Student: A phenylalanine on one of the target's helices is touched by both chains of this antibody Fv. The target is pyridoxamine 5'-phosphate oxidase from Mucilaginibacter.

Target: MSGHPTTESLKFFRDEINEVKTAMLTTYTADKGFSSRPMGTAEVDEQGDIWFFTSEHSEKASDISVENTVSLTYSDPKNHTYLSIMGEAELVNDKAKMQQLWNPFVKAFFPEGLEDPKLTLLKITPTDAEYWDGNSSSMVVLFNVLKAAVTGKKYDAGRHGKIAF

Starting design: VH: QVQLKQSGPGLVQPSQSLSITCTVSGFSLSLYKVHWVRQSPGKGLEWLGLIKAYGRTHYSPAFISRLSISEDNSKSQVFFKMNSLQADDTAIYFCARVKFLGFGYFFDYWGQGTSVTVSS VL: DIVMTQSQKFMSTTVGDRVSITCKASQNIGFYLAWYQQKPGQSPKLLIYSAEVRYTGVPDRFTGSGSGTDFTLTISNMQSEDLADYFCQQYLNTYRFTFGGGTKLEIK

Computed backbone of the complex, before any changes:
């Protein structure tokens, strides 16, 4: 388990996602550059993977989903907290998982339900997560899988630092 | 087998403190949060508070000056303390687990309750 | 805080009946609503979350409906074991959870 968060940083990560629920998902393509859209979070599971329902037009080509590095941002301006996540995106066509996560929010976007051939799941495996507390102007690194792998050291997800603007 | 077991019933005199221990099994406090809720005849169910990661707490505004929640993850225990009890604090006190799944955020398992009577 | 109102405090029913319990929120809460059943001397038990999704193991006769401010829990083909208190709960505002006052079902 290289670069995994501590038990406390994983708990905090899941807490913040569950409280905020909606992310801005940012992707990159060569012809468009960066693009962002809001995504409703269906689950953040016990491993810290984040699940969304989505429709895929250029879809199901597993090659595309495996190679996509993405950014997720969860913003809570009422509490002045912000969570920044980097991760790897994967499309997952799992009917049992879709049924487990099914909800009236999904029905508004997919009226044909679980039988809609365009319905799929997007799984984001986080590689980095940082938390910003605007009340104290501090940044907390929750985990950094890539940095831990490069140094060969266990990363301390409870570290604090300030971001200069 | 998810379970939340609470310490036994209490008789408390006015202005004294209440302490309840919630011992959990079948899940980890590092993955799931435990909230506290009380139930009284006059006010029904009232949410009280929780402890989050890094010892951070969130308390209902009505109780914030009197409430202290802590945990010991190594013992699978959550500790509830409320100070300065009065007669209208007579209630059944519950610990309950919250789960997030399928856009839902709900109390899926509850402790058995601790009956607390504050004598007048 | 968001006030949750269950206007019917008591309801009389008989086995086999269809019973509808209402819950009204003081503001739009979307689908962020749960229903709980509580039998005498017992802890609350989750029935419905997200207004209409049955929790695991809950019989099909329990149906949740509504969105926004008006919600209904319907029990079709009422059984004697369904005699209990029923509470709605909003979870739009995490850490400001509020509950309805409850509706007690009684045999007529």

Tutor: That is F105. The structures here are modeled, so read every effect on binding as a prediction, not a measurement. Numbering is sequential along each chain. Binder residues are called heavy or light, and the rest are the target's.

Student: Heavy Y105, in CDR-H3, rests against N18. Does heavy Y105D improve binding?

Tutor: No, it's predicted to be roughly neutral, so the starting design remains the current lead. Aspartate hydrogen-bonds to N18, perhaps making up for the lost ring contact.

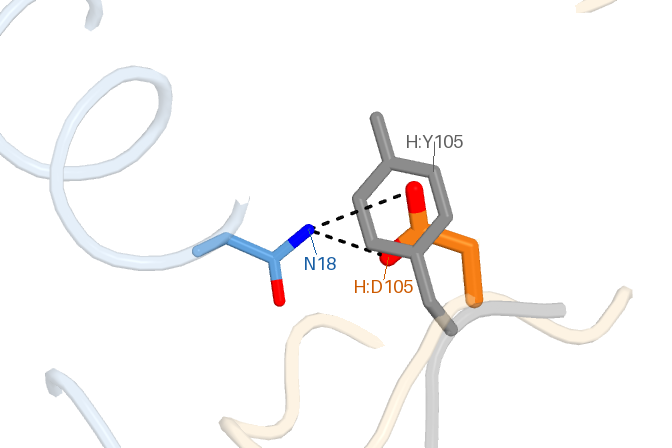
Heavy Y105D beside N18, with the old side chain gray, the new one orange and the target blue. Each close-up shows one of several predicted models, with close polar atoms joined by dashes; some don't hold up in repeat predictions, and the text doesn't count them.

Student: Heavy K33, in CDR-H1, forms salt bridges with D15 and E19. How does heavy K33R fare?

Tutor: It fares better in the model and becomes the current lead. Arginine keeps the D15 bridge, gives up E19 and lies against K11 despite their like charges. Its broader tip may fit this helix better.

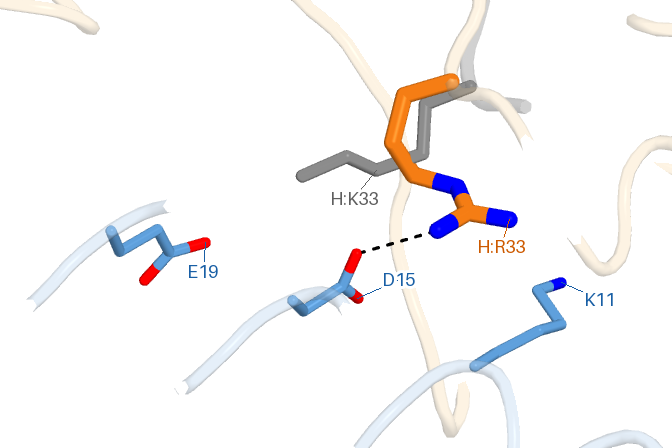
Heavy K33R with target K11, D15 and E19.

Student: Light T94, in CDR-L3, only grazes K21. Is light T94L expected to keep, gain or lose binding?

Tutor: A gain is expected, and the replacement carries forward. Leucine settles against E19, probably covering the nonpolar stretch of that side chain.

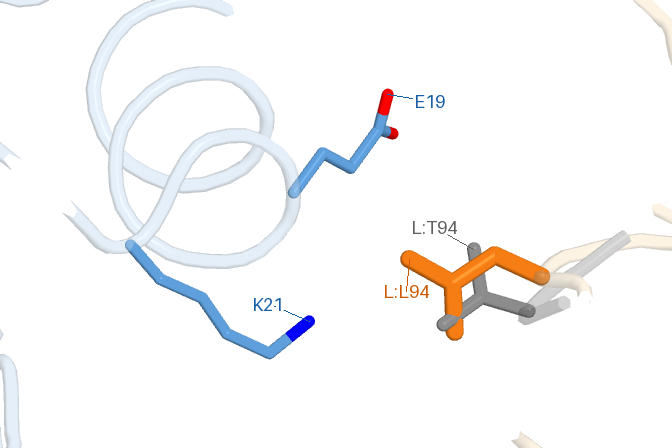
Light T94L with target E19 and K21.

Student: Heavy F103, in CDR-H3, nestles among G40, T41, N103 and F105. Is heavy F103Y worth it?

Tutor: Not for binding; no change is expected, so phenylalanine stays. Tyrosine holds G40 and F105 but loosens from T41 and N103. The hydroxyl seems to add nothing.

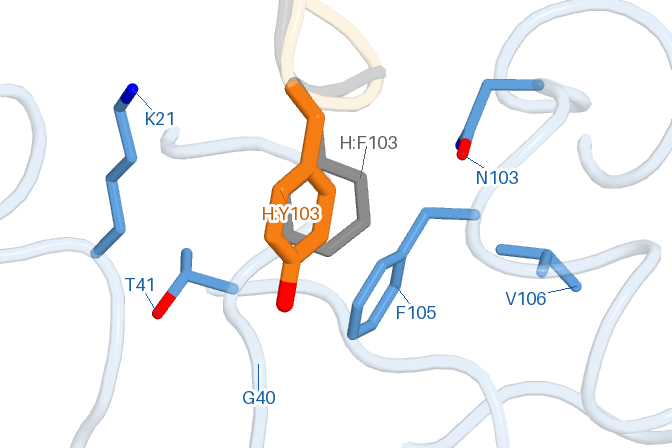
Heavy F103Y with target G40, T41, N103 and F105.

Student: Heavy R56, in CDR-H2, now forms a salt bridge with D133. Does heavy R56Y improve binding?

Tutor: No, predicted binding gets worse. Tyrosine touches and hydrogen-bonds to R159, which apparently doesn't repay the lost charge pair.

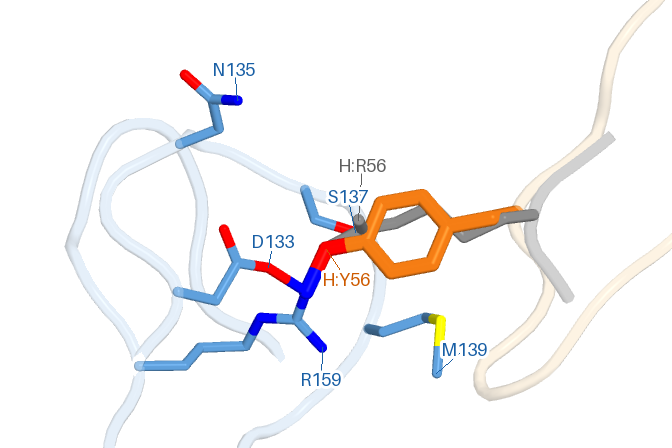
Heavy R56Y near target D133 and R159.

Student: Heavy Y54, in the same loop, contacts E8, S9, F12, Y131 and R159, hydrogen-bonding to Y131 and the S9 backbone. How does heavy Y54W compare with the current lead?

Tutor: It is predicted to fare about equally and isn't kept. Tryptophan covers the same patch plus D133, which may offset losing those side-chain hydrogen bonds.

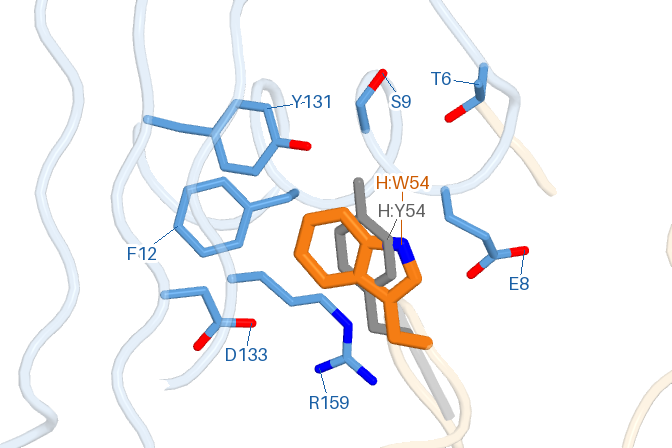
Heavy Y54W with target E8, S9, F12, Y131, D133 and R159.

Student: Heavy S30, in CDR-H1, brushes T7, L10, K11 and R14. Should heavy S30D keep, gain or lose binding?

Tutor: It is expected to keep it, leaving the current lead unchanged. Aspartate also makes only glancing contact, so its charge probably matters little.

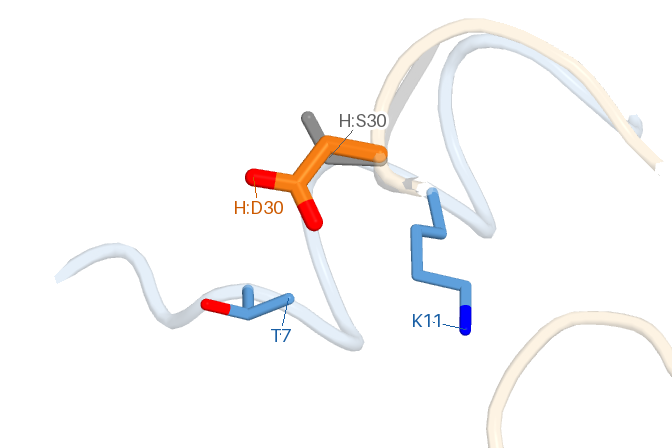
Heavy S30D with target T7 and K11.

Student: Next door, heavy L29 hardly reaches K11. Is heavy L29D worth making?

Tutor: Probably not; binding is predicted to fall. Aspartate gains a salt bridge to R14 but sits near the negative E46, while heavy Y32 loses E46 and heavy L31 loses its backbone hydrogen bond to R14. Unsettling the loop seems to outweigh the new bridge.

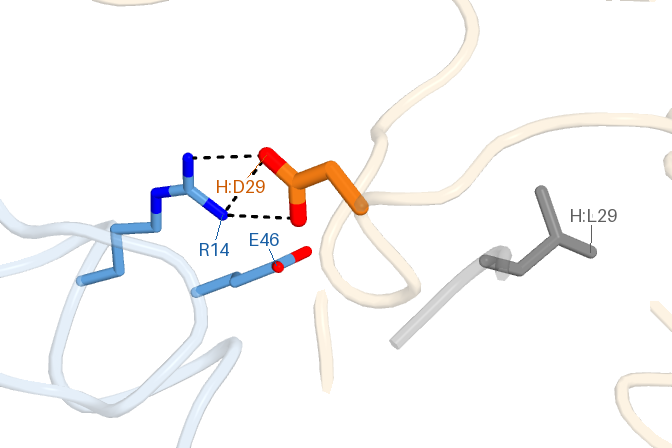
Heavy L29D with target R14 and E46, the old binder overlaid on the new pose.

Student: Heavy L31 leans on R14 and E46. Does heavy L31W improve binding?

Tutor: No, it weakens modeled binding. Tryptophan retains R14 but loses E46, suggesting that the large ring fits poorly between them.

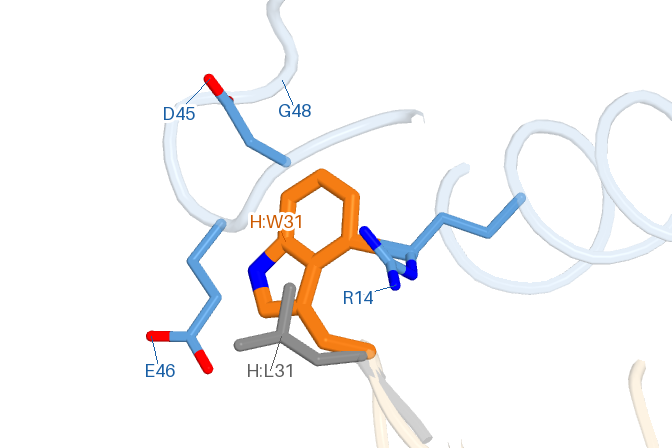
Heavy L31W with target R14, D45, E46 and G48.

Student: Heavy R33 lies along K11 and pairs with D15. How does the heavy R33V variant fare?

Tutor: Far worse, by prediction. Valine scarcely reaches either residue, and framework heavy N73 loses its hold on the same helix. Both length and positive charge probably matter here.

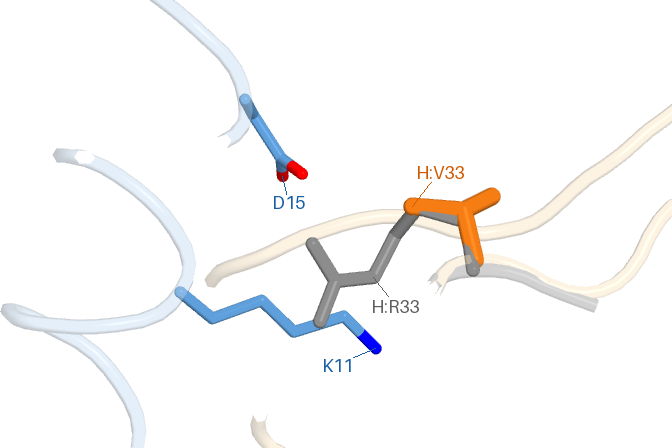
Heavy R33V with target K11 and D15.

Student: Back to heavy Y54, with its ring among E8, S9, F12, Y131 and R159. Would heavy Y54D keep, gain or lose binding?

Tutor: A large loss is expected. Of that patch, aspartate retains only F12. Since tryptophan is tolerated, the position seems to need aromatic bulk, and nearby E8 may also repel an acid.

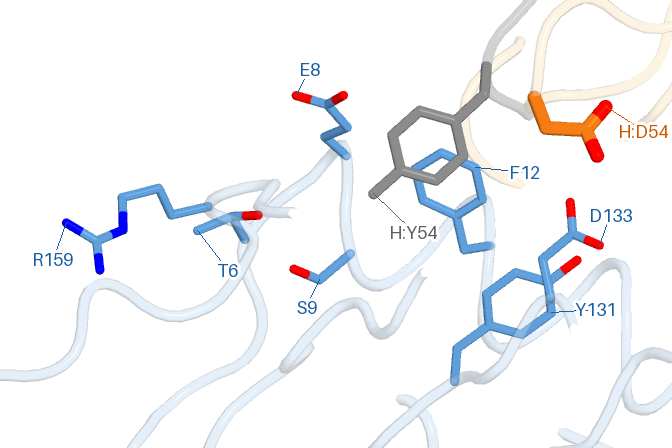
Heavy Y54D with target E8, S9, F12, Y131 and R159.

Student: What about heavy L31A, at the leucine touching R14 and E46? Worth it?

Tutor: Probably not; binding is predicted to fall sharply. Alanine keeps E46 and the backbone hydrogen bond but no longer presses against R14, and heavy Y54 loses Y131. Leucine appears to be the size that spans both R14 and E46.

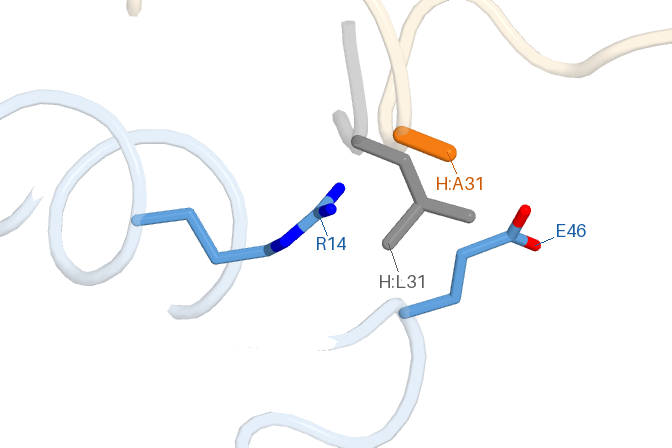
Heavy L31A with target R14 and E46.

Student: Heavy V98, in CDR-H3, has no lasting contact with the target. Does heavy V98L improve binding?

Tutor: Yes, in the prediction, and this variant becomes the current lead. Leucine makes no consistent contact either, but heavy F100 now meets T41, A42 and E43. The effect may be indirect, through the loop's shape.

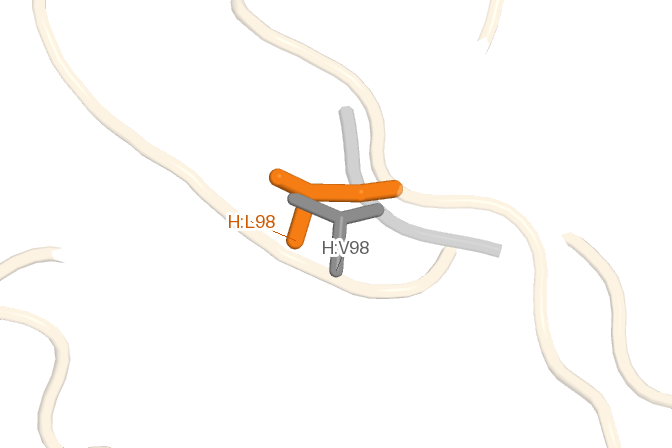
Heavy V98L, with no target residue close enough to show.

Student: Light E52, in CDR-L2, hydrogen-bonds to W102 and sits against P104. How does light E52L fare?

Tutor: About equally in the model, so glutamate stays. Leucine keeps P104 without the hydrogen bond, which suggests that bond contributes little.

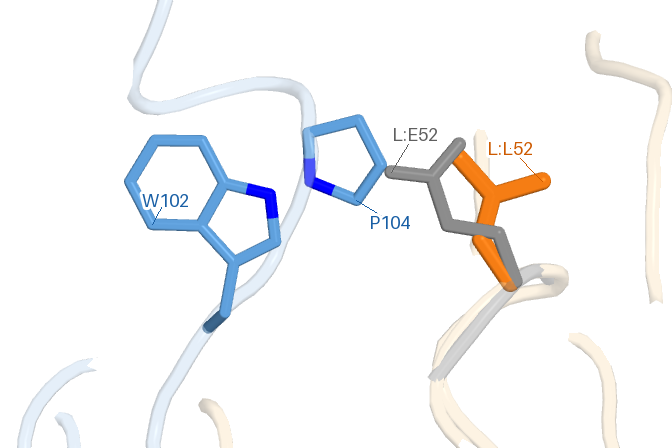
Light E52L with target W102 and P104.

Student: Which design is best overall?

Tutor: The one with heavy K33R + heavy V98L + light T94L. It is predicted to bind far better than the start, with a confidently modeled interface.

Final design: VH: QVQLKQSGPGLVQPSQSLSITCTVSGFSLSLYRVHWVRQSPGKGLEWLGLIKAYGRTHYSPAFISRLSISEDNSKSQVFFKMNSLQADDTAIYFCARLKFLGFGYFFDYWGQGTSVTVSS VL: DIVMTQSQKFMSTTVGDRVSITCKASQNIGFYLAWYQQKPGQSPKLLIYSAEVRYTGVPDRFTGSGSGTDFTLTISNMQSEDLADYFCQQYLNLYRFTFGGGTKLEIK

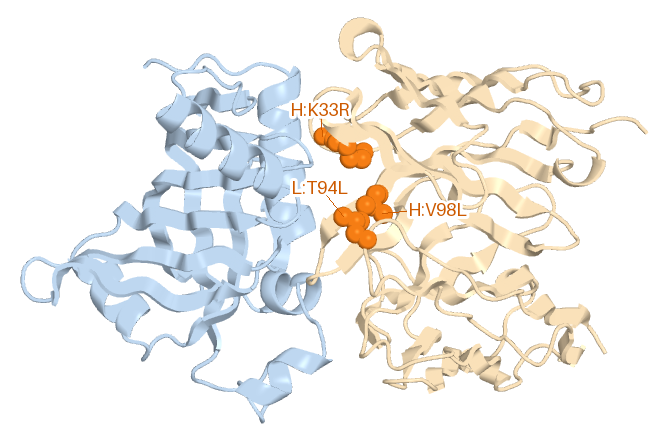
The final complex, with the target pale blue, the binder pale orange and side chains that differ from the start as orange spheres.

Student: So what does this target want from a binder?

Tutor: Around the target's first helix, the predictions favor arginine at heavy 33 to pair with D15, a large aromatic at heavy 54 against F12 and its neighbors, and leucine at heavy 31 between R14 and E46. They also favor arginine at heavy 56 facing D133, and leucine at light 94 against E19.

In CDR-H3, heavy F100 and heavy F103 together cover the stretch from G40 to E43, apparently helped by leucine at heavy 98. Heavy F103 and light F31 meet F105 from the two chains.

Heavy 30, heavy 105 and light 52 tolerate the replacements tried, without benefit. The predictions argue against short side chains at heavy 31, 33 or 54, tryptophan at heavy 31, tyrosine in place of the charge at heavy 56, and an acid at heavy 29, close to E46.